Reading a nanobody interface on a WYL domain

The binder covers a few short strands and the neighbouring glycine-rich loop of a WYL domain-containing protein from Sutterellaceae. It is a nanobody, and we follow it step by step, comparing each variant with the best design so far, the parent sequence. Every structure and effect described here is computed, not measured.

Target: MVSVLEDAIRSRRVVTFHYDGLPRIVEPFLIGTTTAGRPALRGFQTGGGSQSGRVPGWHLFSLDKIVGITMTPTTFSGVRDGYNPADKGMSAIGLHV

Starting nanobody: QVQLQESGGGLVQAGGSLRLSCAASGRDFSTTDMAWFRQTPGKEREFVAAIFGKLDITLYADSVKGRLTISRGNAKNTVSLQMNVLKPDDTAVYYCAAQDEESGRGYGYWGQGTQVTVSS

The two are predicted to dock like this:
């Protein structure tokens, strides 16, 4: 799963997955470790559902809750309002756009 | 206003096929994210299949992969769920849902559901 996310971030490809029982289509921008010590994806969710956040909108996805991730052939620009590559929600920042 | 109406449910023997349809009205849904969910009594509603927006990217639950296919219908503002090789575990009420972009809540529009019953 982490290798799929890393490949998608490097190639700027849109991913799909389930999260909290809802389908998500997401532009993956950054992976890191949250300030709570959990591996996570910072992504812009362009479609699907969410129980707690806005769609479209920025979301923080715990990697251990991502199910059935698939890299799509669709690319994204890697430019989006609200993106901060120095993500303050992360204590350690890994691969990012 | 916005309405979603499912059709095509019914009783079918295991191994059989059904085609569900969802007709949406009240605005243009031709590029809207849409999905099918299902629910059995006493269980939480579960995701079945989704079709995403203008690129028609699809996503399926693992339990239905390879057997169910979501597509946009030929009629304006429709989505279909082709259901093949049906199993008794597929018995449920199937709901069509559509993204409500104005509210920002994701799937904000829901149909009333259509019953699918798969006999063994």
């Amino acid at each position: 799963m982490v290798s799929v996310l890393e490949d998608a971030i490097r190639s700027r490809r849109v991913v799909t997955f389930h999260y909290d029982g809802l389908p998500r289509i997401v532009e993956p921008f950054l992976i890191g470790t949250t300030t709570a010590g959990r591996p996570a994806l910072r992504g812009f969710q362009t479609g699907g559902g969410s129980q707690s956040g806005r769609v479209p909108g920025w979301h923080l996805f715990s990697l251990d809750k991502i199910v059935g991730i698939t890299m799509t052939p669709t690319t994204f620009s890697g430019v989006r309002d609200g993106y901060n590559p120095a993500d303050k929600g992360m204590s350690a920042i890994g691969l990012h756009v | 206003q916005v309405q979603l109406q499912e059709s095509g449910g019914g009783l079918v023997q295991a191994g059989g096929s059904l085609r569900l349809s969802c007709a949406a009205s009240g605005r243009d849904f031709s590029t809207t994210d849409m999905a099918w969910f299902r629910q059995t009594p006493g269980k939480e509603r579960e995701f079945v299949a989704a079709i995403f927006g203008k690129l028609d990217i699809t996503l399926y639950a693992d339990s239905v992969k390879g057997r169910l296919t979501i597509s946009r219908g030929n009629a304006k503002n429709t989505v279909s769920l082709q259901m093949n090789v049906l199993k008794p575990d597929d018995t449920a009420v199937y709901y069509c849902a559509a993204q409500d972009e104005e509210s920002g809540r994701g799937y904000g529009y829901w149909g009333q559901g259509t019953q699918v019953t798969v006999s063994s």

Numbering runs sequentially along each chain, not by an antibody scheme.

1. Binder R105, in CDR3, only grazes target S50 and V55. Is R105L tolerated without loss of affinity? Yes, predicted affinity is about the same, and the parent stays. L105 makes a backbone hydrogen bond with the backbone of S50, and the arginine's charge seems dispensable.

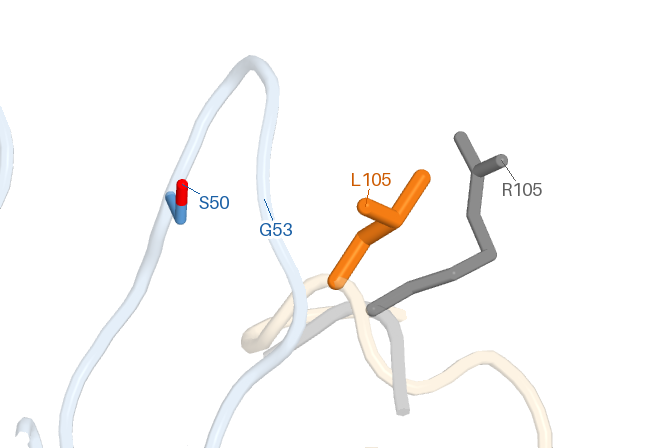
R105L near target S50 and G53, with the old side chain gray, the new one orange and target residues blue. These views use one predicted model apiece and draw its polar contacts as dashes; some don't hold up in repeat predictions, and the text doesn't count them.

2. Binder F52, in CDR2, rests against target T16, P23, R24, I25 and G47. What happens if we go with F52L? Predicted binding gets much weaker, and no reliable pose emerges. Leucine is hydrophobic too, but probably cannot cover this patch as a broad, flat ring does.

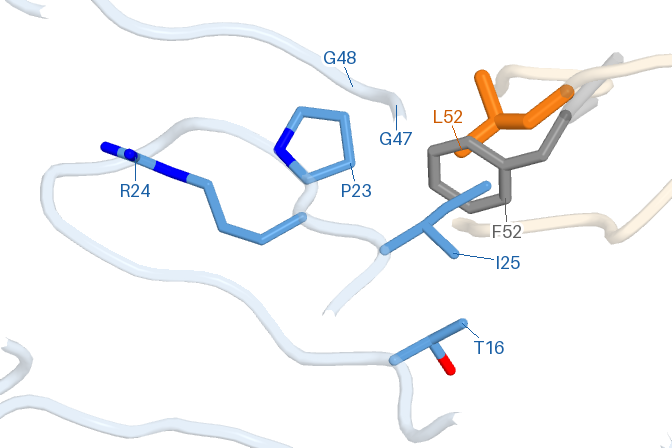
F52L among target T16, P23, R24, I25 and G47.

3. Would F52I, replacing the same ring over target P23 and I25, improve affinity? No, predicted affinity drops steeply, and the binder cannot be placed with confidence. Moving the branch closer to the backbone apparently does nothing to replace the aromatic surface.

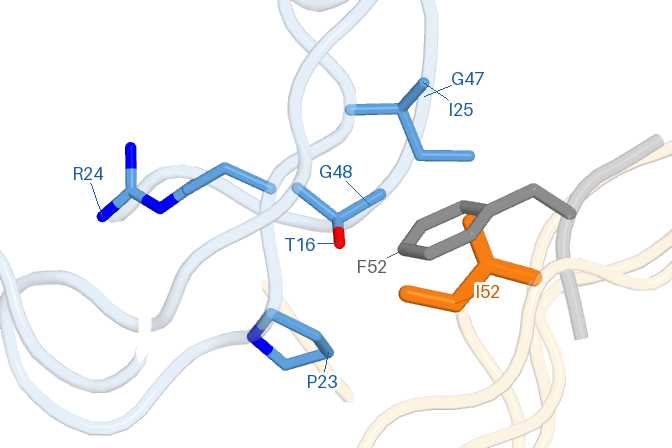
F52I beside target P23, R24 and I25.

4. Binder D33, in CDR1, hydrogen-bonds to the backbone of target G48, while F52 covers the adjacent strand. What is the consequence of D33S with F52I? Greatly reduced binding is predicted, with no dependable pose. F52I was already this costly alone, so we learn little about serine.

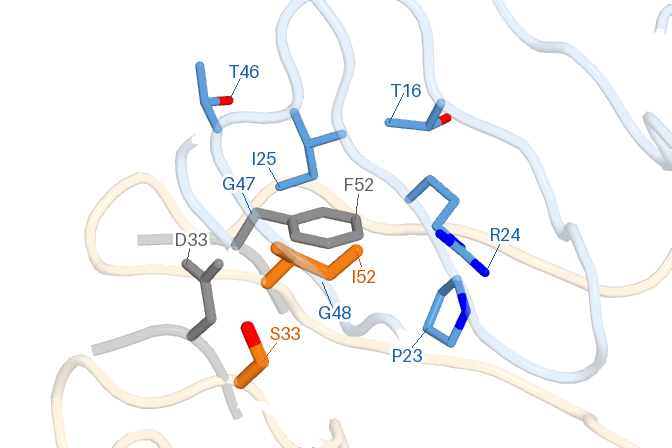
D33S and F52I near target P23, I25, G47 and G48.

5. Binder Y107, in CDR3, lies against target P23, G48 and G49. Is Y107M tolerated? Yes, and predicted affinity even improves, so this becomes the parent sequence. M107 packs against G48. Fewer contacts hardly explain a gain, though a flexible side chain may settle more easily beside the loop.

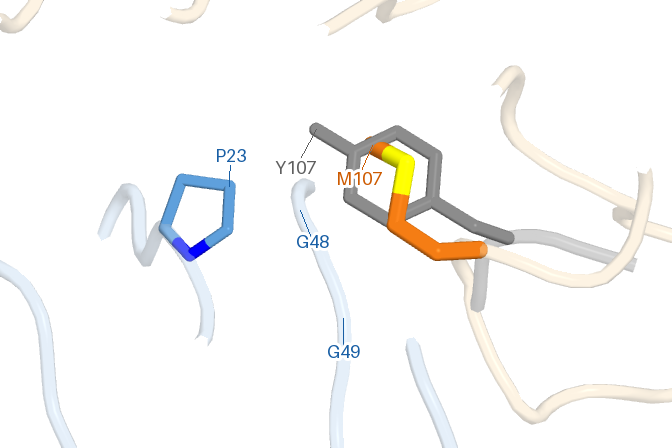
Y107M beside target P23, G48 and G49.

6. In the binder's CDR2, A50 touches target P23, and F52 spans T16 and P23 to I25. What happens with A50R and F52R together? Modelled binding weakens sharply, leaving no trustworthy pose. Long, charged side chains likely suit this close nonpolar packing poorly, especially near target R24, but we cannot divide the blame.

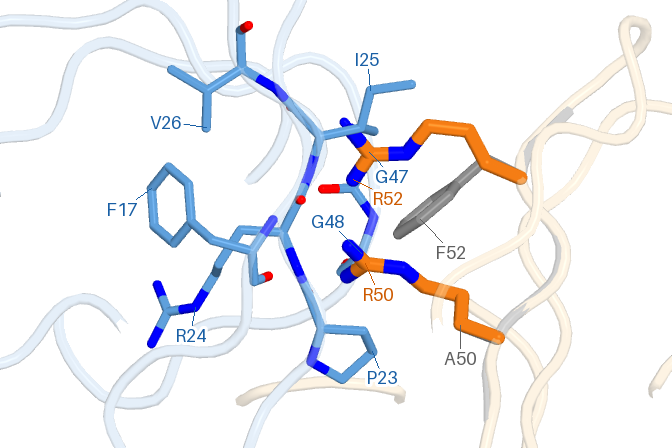
A50R and F52R, overlaid on the parent's pose, near target P23, R24 and I25.

7. Binder D33 holds the backbone of target G48, and L55, in CDR2, brushes target T74. Does D33K with L55M improve affinity? No, expected affinity falls a long way, and the pose becomes uncertain. Lysine cannot accept a hydrogen bond as aspartate can, a plausible cause, although L55M may contribute.

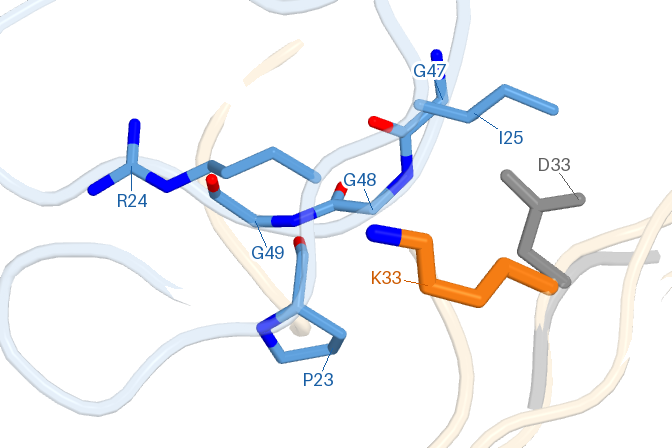
D33K, overlaid on the parent's pose, near target G47, G48 and G49.

8. What follows from D33N alone, which swaps the carboxylate bonded to target G48 for an amide? Binding is predicted to be much reduced. N33 merely skims target T46, G47 and G48, and binder Q99 takes up a bond to the G48 backbone. That apparently does not compensate, suggesting that the bond from position 33 itself matters.

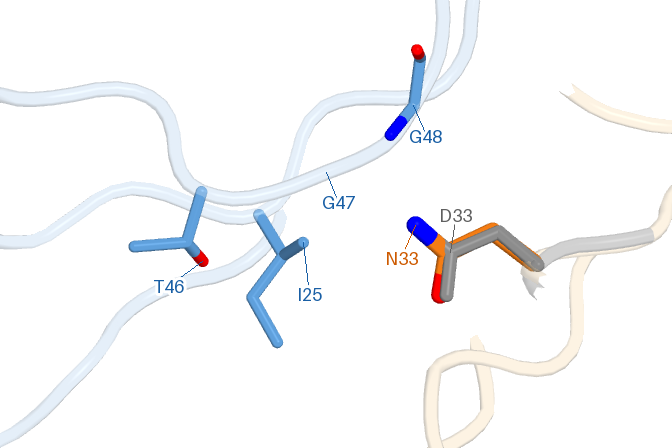
D33N beside target T46, G47 and G48.

9. Binder G106, in CDR3, sits lightly against target G48, G49 and V55. Is G106Q tolerated? No, much of the predicted affinity is lost. Q106 bonds to target S50, backbone to backbone, but binder F37 loses its packing on P23 and M107 its packing on G48. A side chain here probably pushes the binder out of position.

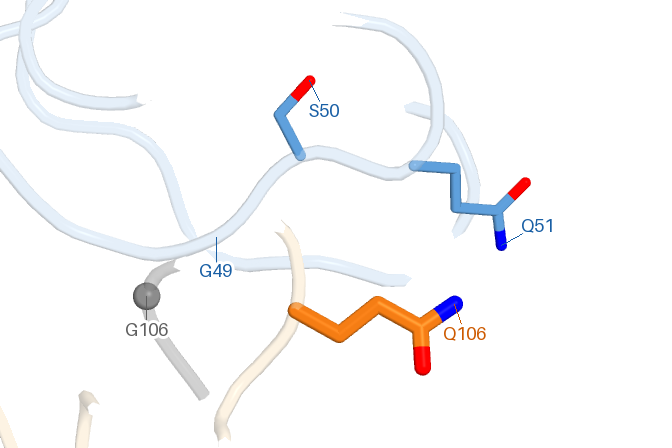
G106Q near target G49, S50 and Q51, with the parent overlaid on the new pose.

10. Binder Q99, in CDR3, makes only glancing contact with target T46, G47 and V55. What happens with Q99N? Very little: computed binding is roughly unchanged, and we keep the parent. N99 grazes G48, and binder R105 loses a hydrogen bond to the backbone of target Q51, which seems to carry little weight.

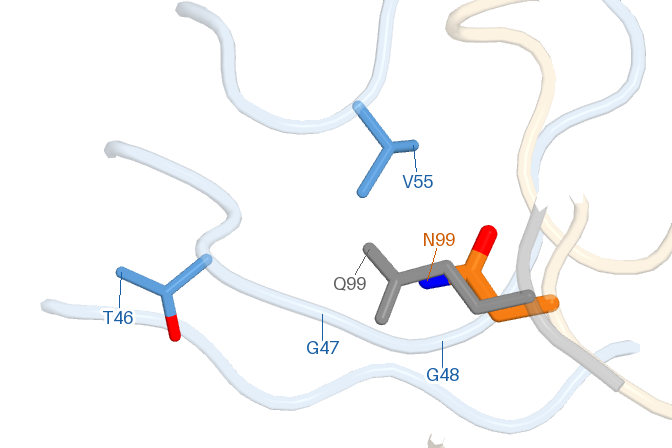
Q99N near target T46, G47, G48 and V55.

11. Binder F52 covers the strand around target P23, and I57, also in CDR2, leans on target T72. Does F52I with I57V improve affinity? No, predicted affinity drops severely, without a credible pose. Losing the ring could account for all of it, so valine's effect remains unknown.

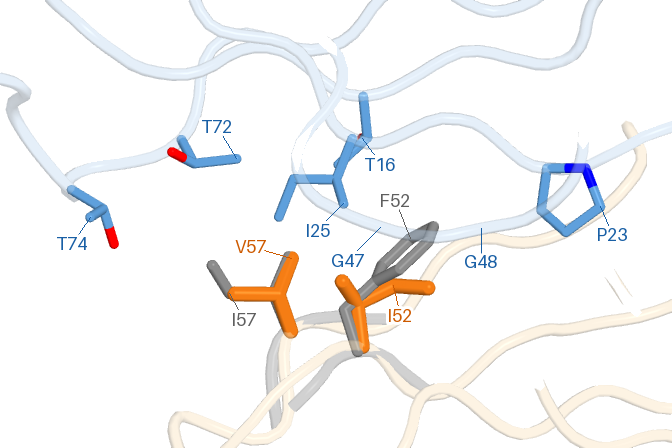
F52I and I57V, overlaid on the parent's pose, near target P23, I25 and T72.

12. Binder L55 scarcely reaches target T74. What does L55F do to binding? The prediction is a large reduction, with no settled pose. So faint a contact does not explain this; perhaps the ring crowds the interface edge or reshapes CDR2.

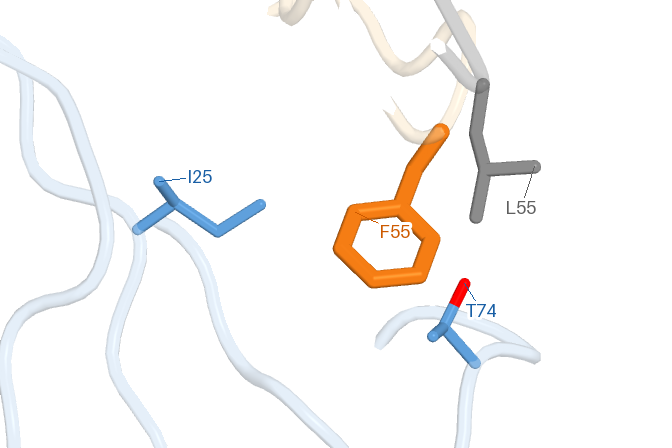
L55F, overlaid on the parent's pose, near target I25 and T74.

13. In the binder's CDR3, E101 has no lasting target contact and S103 just brushes target R54. Are E101I and S103G tolerated together? Yes, predicted affinity rises, and both pass into the parent sequence. Neither new residue steadily touches the target. However, binder G106 now bonds to the S50 backbone, M107 packs on P23 and D33 on G47, while G104 and R105 give up their bonds to target V55 and Q51. The loop seems to have reseated, and neither change can be credited alone.

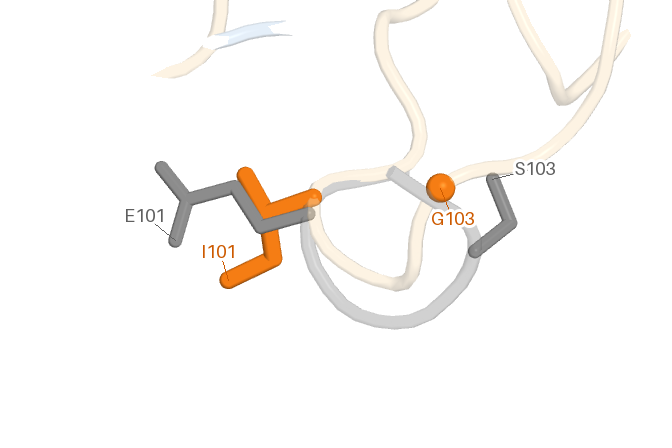
E101I and S103G, with no target residue near enough to be drawn.

14. Binder M107 now nestles against target L22 and P23. What happens if we restore tyrosine with M107Y? Predicted binding gets weaker. Y107 contacts P23, G48 and G49; binder G104 regains its backbone bond to V55, and G106 loses its bond to S50. The ring appears to pull CDR3 back toward its earlier arrangement.

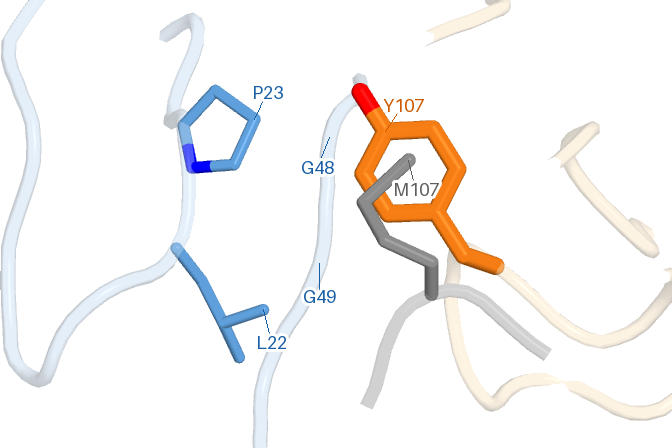
M107Y among target L22, P23, G48 and G49.

15. Binder A50 touches target P23, and L59, in CDR2, lies over T16, F17 and P23. Does A50V with L59Y improve affinity? No, modelled affinity drops. V50 still meets P23. Y59 packs on T16, F17, H18 and G68 and hydrogen-bonds to H18 and the V67 backbone, but leaves P23. Binder F52 gains contact with G47 as D33 loses it. Extra bonds need not help, and either larger side chain might disturb the fit around the proline.

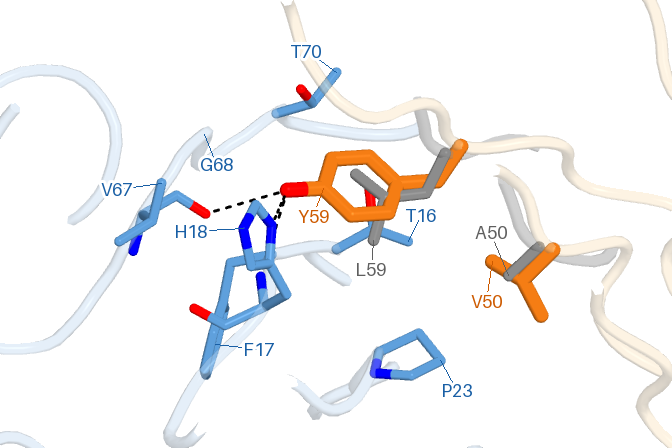
A50V and L59Y near target T16, F17, H18, P23 and V67.

16. Binder D33 packs on target G47 and bonds to the G48 backbone. What is the consequence of D33T? Enhanced binding is predicted, and threonine joins the parent sequence. T33 keeps the bond and packs against G48, binder F52 gains G47, and I57 shifts from target T72 to I25. Threonine probably supplies the bond that asparagine missed, without the cost of burying a charge.

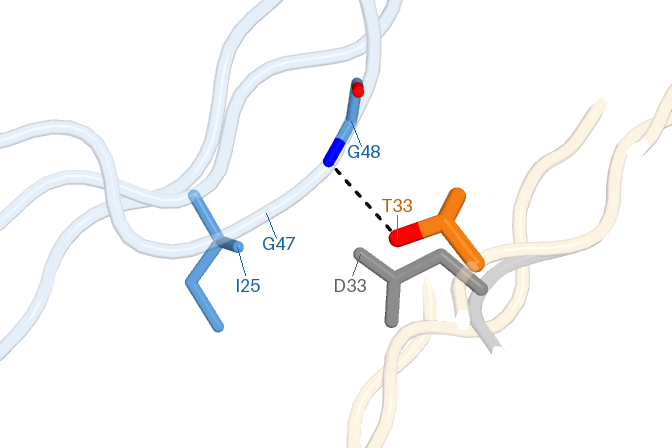
D33T near target I25, G47 and G48.

17. With T33 in place, binder M107 still rests on target L22 and P23. Is M107Y tolerated in this setting? No, predicted affinity falls heavily, and no convincing pose is found. Methionine comes out ahead in each comparison, plausibly because it adapts where a rigid ring cannot.

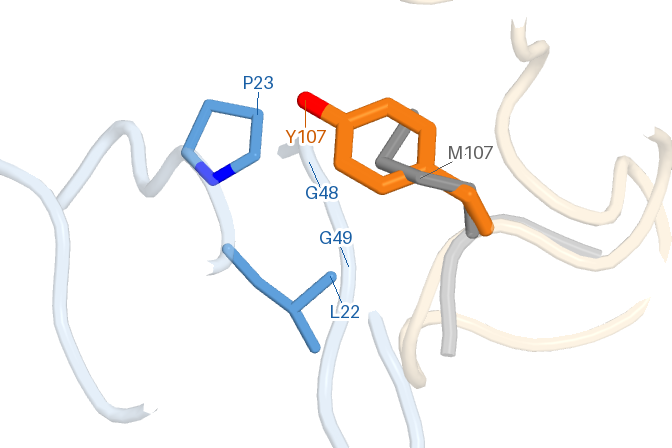
M107Y, overlaid on the parent's pose, near target L22, P23, G48 and G49.

18. In the binder's CDR3, G104 grazes target S50, and R105 grazes S50 and Q51. What happens with G104Y and R105I? Computed binding weakens. Y104 finds no steady partner, although I105 packs on Q51, binder Q99 on G47 and I57 on T72. Since leucine was tolerated at 105, the loss of a flexible glycine is a reasonable suspect, but the pair is never separated.

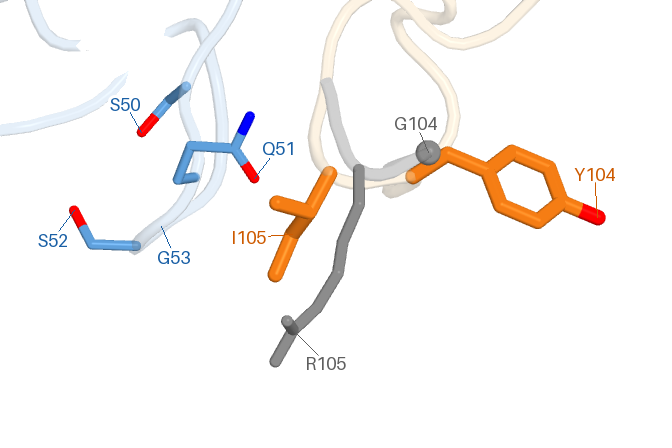
G104Y and R105I near target S50, Q51, S52 and G53.

The best design is the one from step 16, carrying D33T, E101I, S103G and Y107M. It is predicted to bind far better than the starting nanobody, with a confidently modelled interface.

Final nanobody: QVQLQESGGGLVQAGGSLRLSCAASGRDFSTTTMAWFRQTPGKEREFVAAIFGKLDITLYADSVKGRLTISRGNAKNTVSLQMNVLKPDDTAVYYCAAQDIEGGRGMGYWGQGTQVTVSS

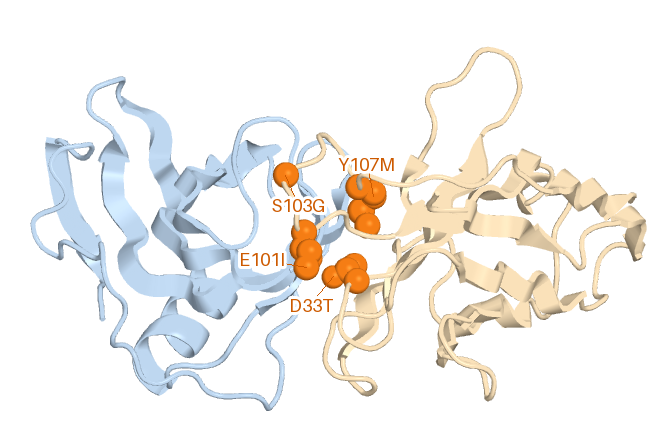
The whole final complex, with the target pale blue, the binder pale orange and side chains that differ from the start as orange spheres.

What, then, does this target want? The predictions favor a close, nonpolar cover over target P23 and its neighbours. Binder F52 is central, and no variant without its aromatic ring holds a reliable pose. A50, L59 and the flexible M107 surround the proline, along with framework F37 and F47, which are never varied, while I57 meets target I25.

At the target's glycine-rich loop, the predictions favor hydrogen bonds to the backbone. Binder position 33 does best with the small, neutral threonine bonded to G48, joined in the final model by Q99, while glycine at 106 lies close and bonds to S50. I101 and G103 help as a pair, probably through loop shape, and positions 99 and 105 allow some latitude.

The predictions argue against aliphatic replacements at binder position 52, asparagine at 33, phenylalanine at 55, glutamine at 106 and tyrosine at 107. Enlarging 50 and 59 together, or placing arginines at 50 and 52, also fares poorly.